# Antibody variants against a RelE/ParE family toxin

The target is a bacterial RelE/ParE family toxin from a type II toxin-antitoxin system. The binding site spans a central loop, the C-terminal tail and nearby strands.

Target sequence: MHELIFTPQADADLREIENNPSQRNILKAVRKCLGLLETNLRHPSLETHEFRSLKGLNGEKVYEAYVQQKTPGAYRVFWYYGPERGMITIVAITPHP

Starting antibody Fv: VH: QVQLQQSGPRLVRPSQTLSLTCAISGDSVSSSSVAWSWIRQSPSRGLEWLGRTFYSGRWYNDYAVSVKSRITVNPDTSRNQFTLQLNSVTPEDTALYYCARDYYYDDITYFDYWGQGTLVTVSS VL: QSALTQPASVSGSPGQSITISCTGTSSDVGYQLPVSWYQQHPDKAPKVLLYDVSKRPSGVSSRFSGSKSGNTASLTISGLQAEDQADYHCSSLLQPGTWVFGGGTKLTVL

Structure prediction before any mutation:
């Protein structure tokens, strides 16, 4: 189990989804993904892999998790371990190519 | 071989909309693992990424904060091109505008193909 | 908004090696990313030289090499040639979907 920390960018991303009525299904999927990251980081449906084009503030490896099953247009949650043991930092919640 | 060919007017009056087109050959605007960007260059600001469009199950956009309120980037699948619209321009929008493909696969991204550039002057 | 700092100019003689630096601030998450380098000749579009700090696309000479130490990425050009005279730009991805470029470096070959 991990404590989730949100960067200002990730917090803004989540608020944008929350404030858009047409994105209710995406919001539900995002909350499920965040719940899995918090409780079962190795869950297969996350399909977690490294995103090497981004690093955390101290050079931490950034990972991406799928919000929806592996499909084109799926939202991803970008995250890294830290800043403290037992924490993960959510960097962004956004669609990705 | 991918080629990007730009077109559009070179002179735009203040408060009007700057519109540019980038035609793509050797690739599709809806290809996976790529995005289609606009980047501009001026002596005072150097290279400045403005925004992009990409297809990932549907069409998405990302825009730079500095222009987000004024910019639209649209694909045109029937003509295999993408466009820039920048509203309410001022002389500070005078720049050399490039379109570019940002290649994105796995965990690596960079701009691998660029258009020829279009110098746009904003003045009365 | 140059979150990536480059020297304004560098110079060298044919056959020498030169290095161009690209330094981010500690508050710029984007600089912690792998850096790309672009070469731009006068009146031409930029062309990618290096990506992921040190990787060369097909067709780029091995005279171009890259490295990174702390918050500073470096482009090294060995065996300097007259045609290397150009502007050089570094870039990084600040956030998914957000790019930043350095201010650029003019290389003069004497």

HC and LC mark the antibody's heavy and light chains, numbered sequentially rather than by an antibody scheme. All structures and binding effects are computed predictions, not measurements.

## Around the toxin's tail and Leu54

The first variant pairs HC Arg52Ser with LC Leu33Val. The arginine, in CDR-H2, rests against target Pro97, while the leucine, in CDR-L1, grazes target Leu54. Predicted binding is reduced relative to the start. No reliable pose emerges. Losing the Pro97 contact may matter, but the two substitutions cannot be separated.

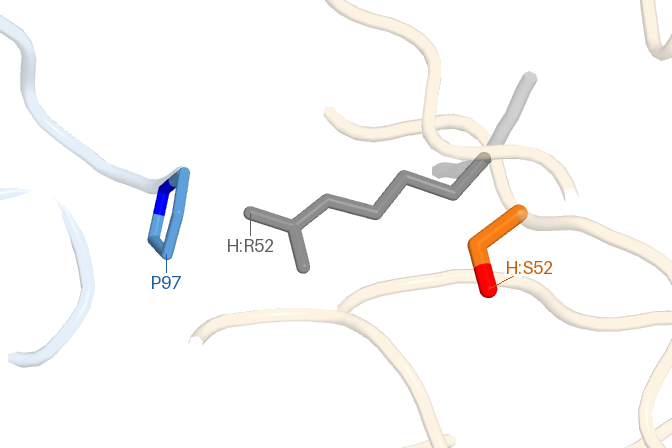
HC Arg52Ser beside target Pro97, with the old side chain gray, the new one orange and target residues blue. Each close-up shows one of several predicted models, with close polar atoms joined by dashes; only those that persist from model to model count as bonds in the text.

HC Val34Asp and LC Leu94Ser alter CDR-H1 and CDR-L3 residues that only brush target Pro97 and Leu54, respectively. The calculation disfavors the pair and cannot place the antibody with confidence. Both substitutions make nonpolar positions polar, which may disturb the packing that supports the loops.

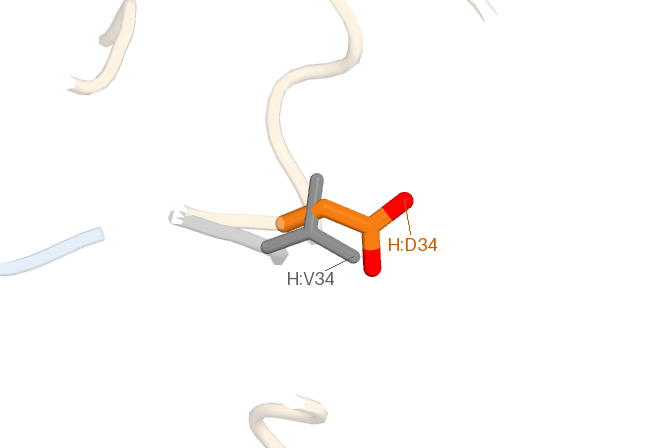
HC Val34Asp laid onto the earlier pose, with no target residue close enough to draw.

In CDR-H3, HC Tyr104Ile replaces a ring that lies against target His96. By the model, this variant is less likely to bind. Its pose is uncertain, but a shorter, branched side chain plausibly covers the histidine less well.

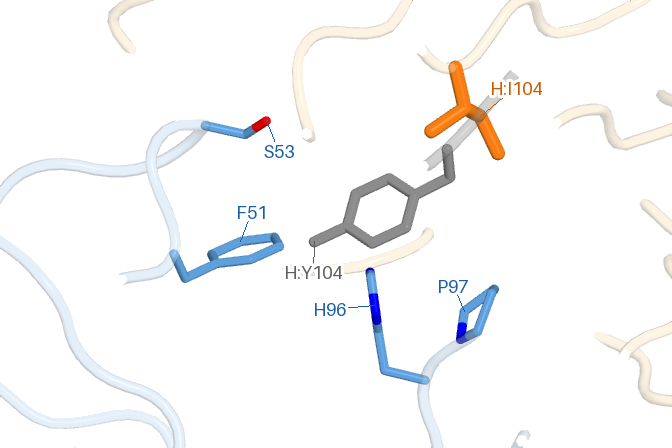
HC Tyr104Ile with target Phe51, Ser53, His96 and Pro97.

LC Pro96Phe changes a CDR-L3 residue nestled against target Leu54, Phe78 and Ala92. The modelled interaction gets weaker, and the starting design remains the current lead. No dependable pose results. Although the patch is hydrophobic, phenylalanine may be too large, or the loop may need proline's rigidity.

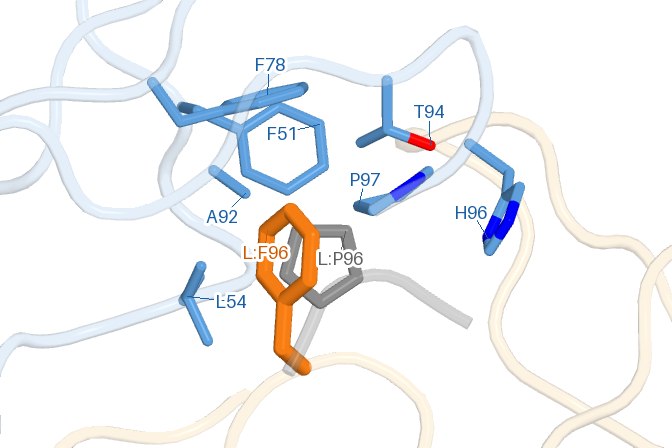
LC Pro96Phe among target Phe51, Leu54, Phe78 and Ala92.

## CDR-H2 and CDR-L1

HC Tyr60Phe removes the hydroxyl from a ring touching target Pro95, and LC Tyr31Gln replaces a residue with no consistent target contact. Predicted binding is improved, making this the current lead. HC Phe60 still meets Pro95, while LC Gln31 forms a backbone-to-backbone hydrogen bond with target Lys55 and another bond to the backbone of target Leu57. These bonds may explain the gain, though this variant alone cannot assign credit.

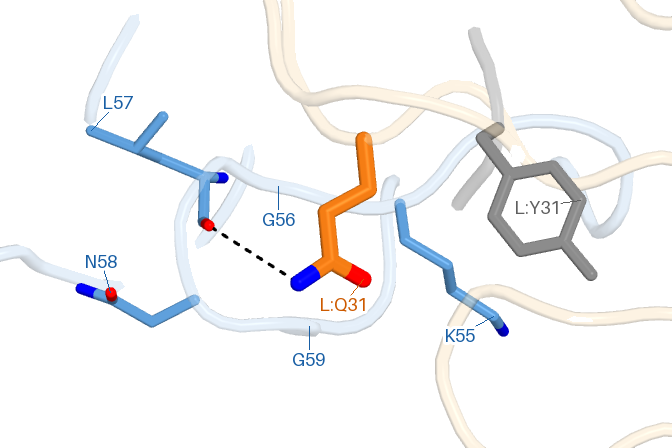
LC Tyr31Gln beside target Lys55 through Gly59, with the old binder laid onto the new pose.

HC Phe54His alters the CDR-H2 ring lying across target Pro95, His96 and Pro97. The substitution is predicted to be severely damaging, and the model settles on no clear pose. Histidine is aromatic but smaller and more polar, probably a poor match for a surface built from two prolines.

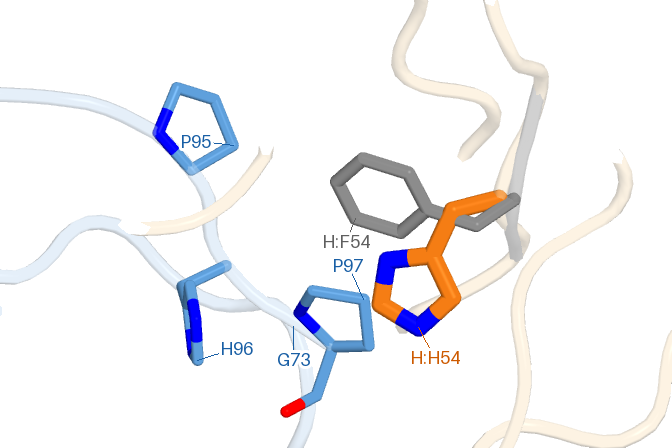
HC Phe54His laid onto the earlier pose, with target Gly73, Pro95, His96 and Pro97.

Next is LC Pro34Val in CDR-L1. This proline touches target Ser53 in the starting design but has no stable contact in the current lead. The modelled interaction gets stronger, and valine is carried forward. It sits against target Ser53 and Lys55, although LC Gln95 loses a hydrogen bond to target Gln9. A small branched side chain on a freer backbone may fit the toxin's loop more closely.

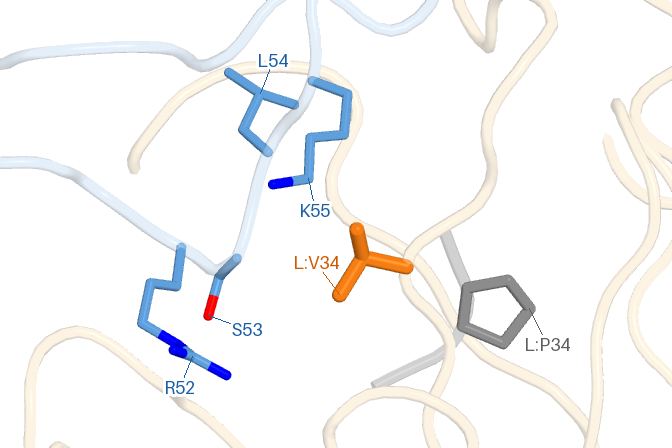
LC Pro34Val with target Arg52, Ser53, Leu54 and Lys55.

HC Phe54Leu comes with HC Ser56Met. The phenylalanine covers target Pro95 through Pro97, and the serine skims target Gly73, Ala74 and His96. The pair is strongly disfavored by the calculation, with no trustworthy pose. Leucine may lack the flat face the tail needs, although crowding by methionine could also contribute.

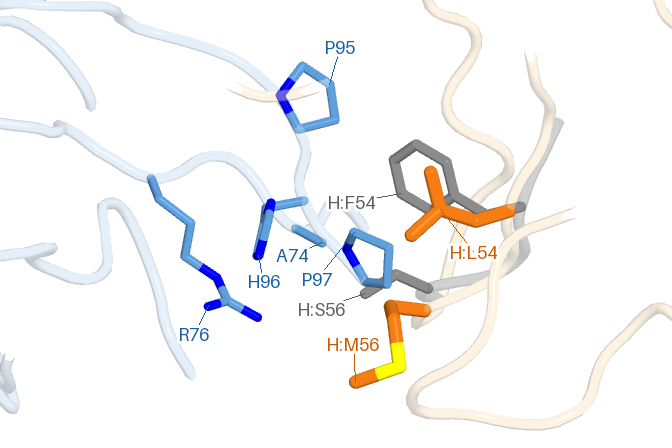
HC Phe54Leu and Ser56Met laid onto the earlier pose, with target Ala74, Arg76 and Pro95 through Pro97.

HC Phe60Tyr returns the hydroxyl to a ring now touching target Gly73 and Pro95. The calculation favors this variant, which becomes the current lead. Tyrosine contacts target Ala74 and Pro95, and HC Ser56 also gains contact with Ala74, suggesting a snugger seat for CDR-H2. By inference, the earlier paired gain probably comes from LC Tyr31Gln.

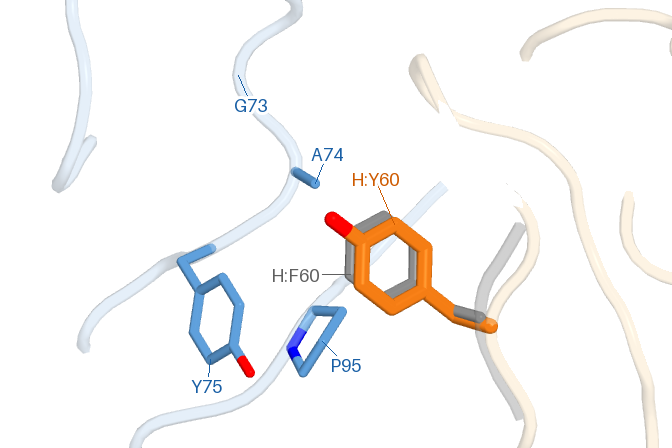
HC Phe60Tyr with target Gly73, Ala74, Tyr75 and Pro95.

## The Phe51 region and the neighboring tail

HC Asp107His changes a CDR-H3 residue that touches target Phe51, hydrogen-bonds to His49, pairs backbones with target Arg52 and sits near the similarly charged Glu64. Predicted binding is essentially unchanged, so the current lead keeps aspartate. Histidine retains the backbone bond, leans on target His49 and hydrogen-bonds to Glu64. Relief of charge repulsion may be offset by losing the Phe51 contact and the His49 hydrogen bond.

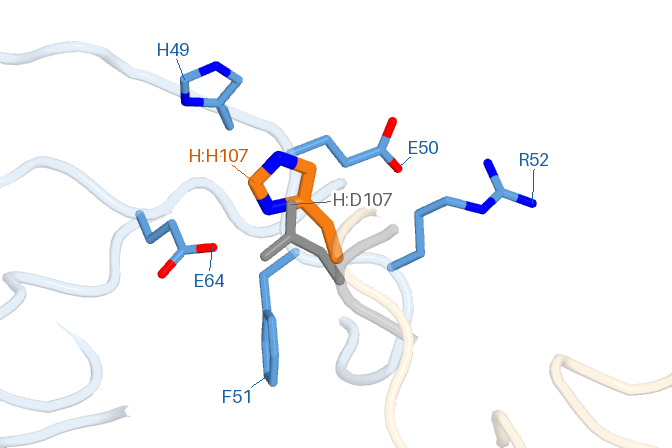
HC Asp107His with target His49, Glu50, Phe51, Arg52 and Glu64.

HC Phe54Met puts a flexible side chain in place of the ring on target Pro95, His96 and Pro97. The model rates this variant far less likely to bind and finds no convincing pose. Because the substitution stands alone, it suggests that hydrophobicity is insufficient here without a rigid, flat shape.

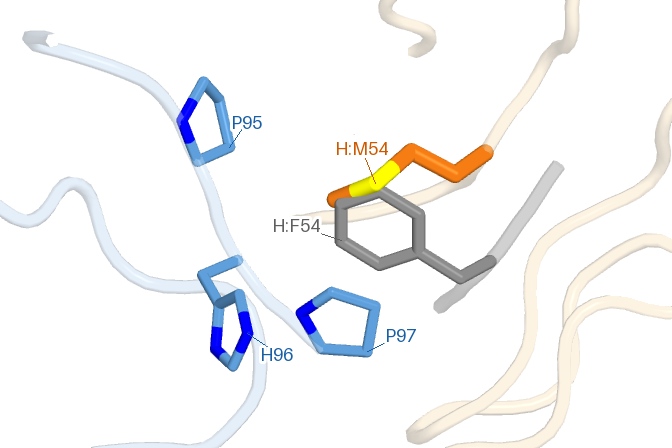
HC Phe54Met with target Pro95, His96 and Pro97.

LC Pro96Phe is now made in the current lead, where the proline meets target Phe51, Leu54, Phe78 and Ala92. Predicted binding is sharply reduced. Phenylalanine keeps Phe51 and Phe78, reaches target Thr94 and His96, and makes a backbone hydrogen bond to target Gln9, but leaves Leu54 and Ala92. HC Ser56 and Tyr60 also lose target Ala74, suggesting that the bulky ring displaces the wider interface.

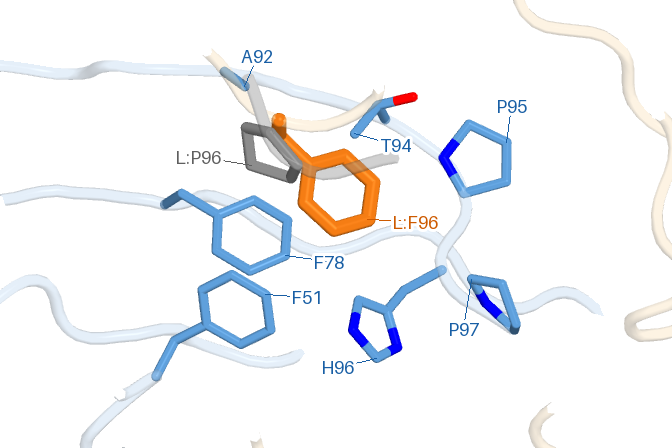
LC Pro96Phe with target Phe51, Phe78, Ala92 and Thr94 through Pro97.

## Along the Ser53 loop and the C-terminus

HC Ile108Ser, in CDR-H3, is combined with LC Leu94Val. The isoleucine lightly touches target Arg52 and Ser53, and the leucine grazes target Leu54. Together they are predicted to be advantageous, and both enter the current lead. The new residues make the same faint contacts, while HC Asp107 loses its contact with target Phe51. These contacts do not explain the gain, and neither substitution can be credited alone.

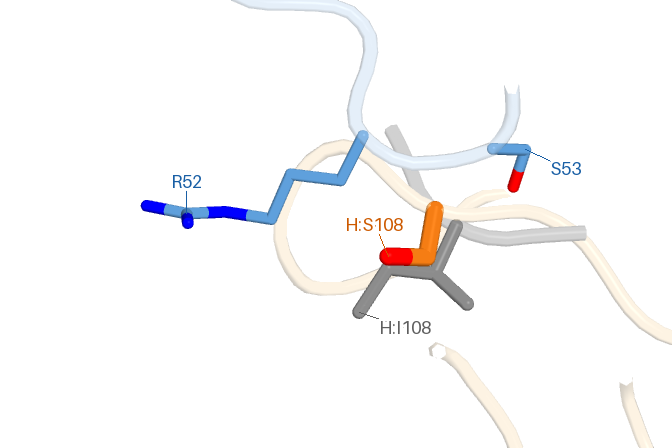
HC Ile108Ser with target Arg52 and Ser53.

HC Arg52Lys exchanges the residue resting on target Pro97 for another positively charged one. The modelled interaction gets weaker. Lysine holds no lasting target contact, while HC Asp107 now touches target His49 and lies near the negative Glu64. Arginine's reach and flat guanidinium group probably offer packing that charge alone cannot replace.

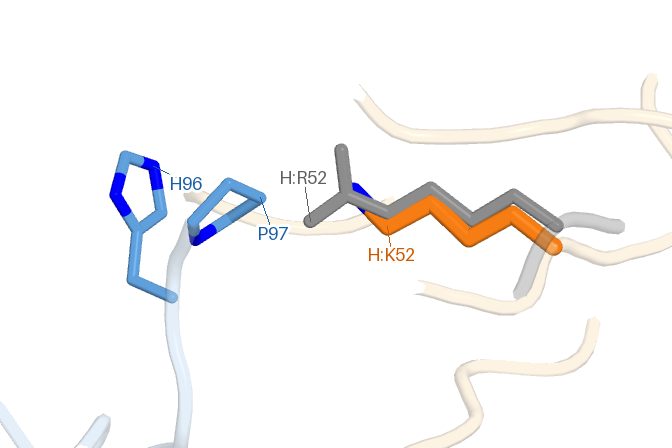
HC Arg52Lys with target His96 and Pro97.

HC Phe54Lys and LC Val34Trp replace the ring on target Pro95 through Pro97 and the valine against target Ser53 and Lys55. The calculation heavily disfavors this variant and leaves its placement unresolved. A charge on the proline surface and bulk against the loop could each be responsible.

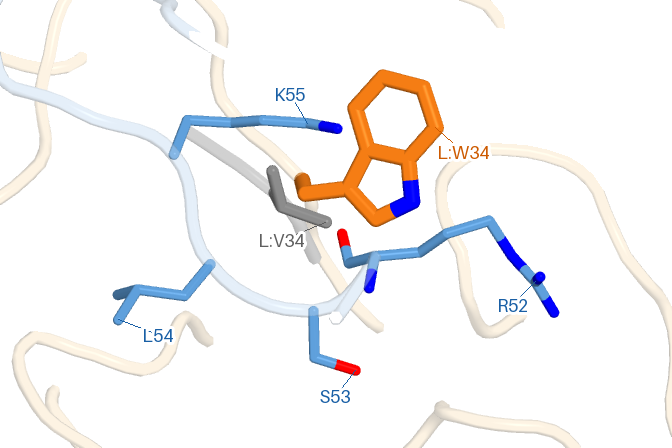
LC Val34Trp with target Arg52, Ser53, Leu54 and Lys55.

## The whole interface

The best design overall carries HC Ile108Ser with LC Tyr31Gln, Pro34Val and Leu94Val. Its predicted binding is greatly improved over the start, and its interface is modelled with confidence.

Final sequence: VH: QVQLQQSGPRLVRPSQTLSLTCAISGDSVSSSSVAWSWIRQSPSRGLEWLGRTFYSGRWYNDYAVSVKSRITVNPDTSRNQFTLQLNSVTPEDTALYYCARDYYYDDSTYFDYWGQGTLVTVSS VL: QSALTQPASVSGSPGQSITISCTGTSSDVGQQLVVSWYQQHPDKAPKVLLYDVSKRPSGVSSRFSGSKSGNTASLTISGLQAEDQADYHCSSLVQPGTWVFGGGTKLTVL

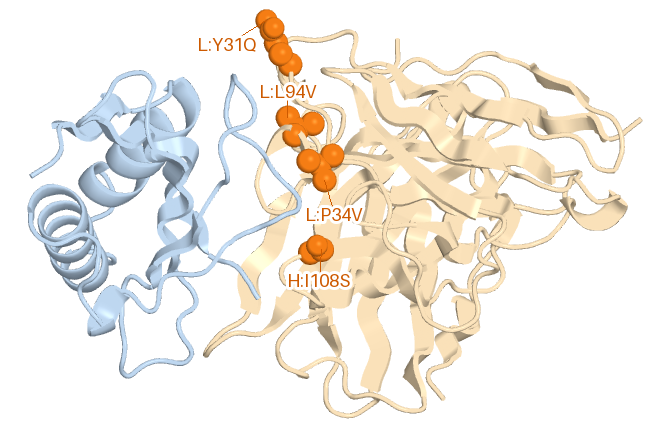
The final complex, with the target pale blue, the binder pale orange and side chains that differ from the start as orange spheres.

At the toxin's tail, the predictions favor flat side chains. HC Phe54 spans target Pro95 through Pro97, supported by HC Tyr60 on target Ala74 and Pro95, HC Tyr104 on His96, and HC Arg52 on Pro97. The hydrophobic patch of target Leu54, Phe78 and Ala92 is better served by compact LC Pro96 than by phenylalanine.

Along the central loop, they favor modest side chains and backbone hydrogen bonds. LC Val34 and Leu93 supply packing, while HC Asp107 and Thr109 bond to target Arg52 and Ser53, respectively. Histidine is predicted to be tolerated at HC 107. Glutamine appears preferred at LC 31, although its hydrogen bonds do not persist in the final model, and HC Ser108 and LC Val94 are supported only as a pair.

Above all, the predictions argue against replacing HC Phe54 with a polar or flexible residue, or putting a bulky ring at LC 96. They also discourage trading away the HC Tyr104 ring or treating lysine as equivalent to HC Arg52.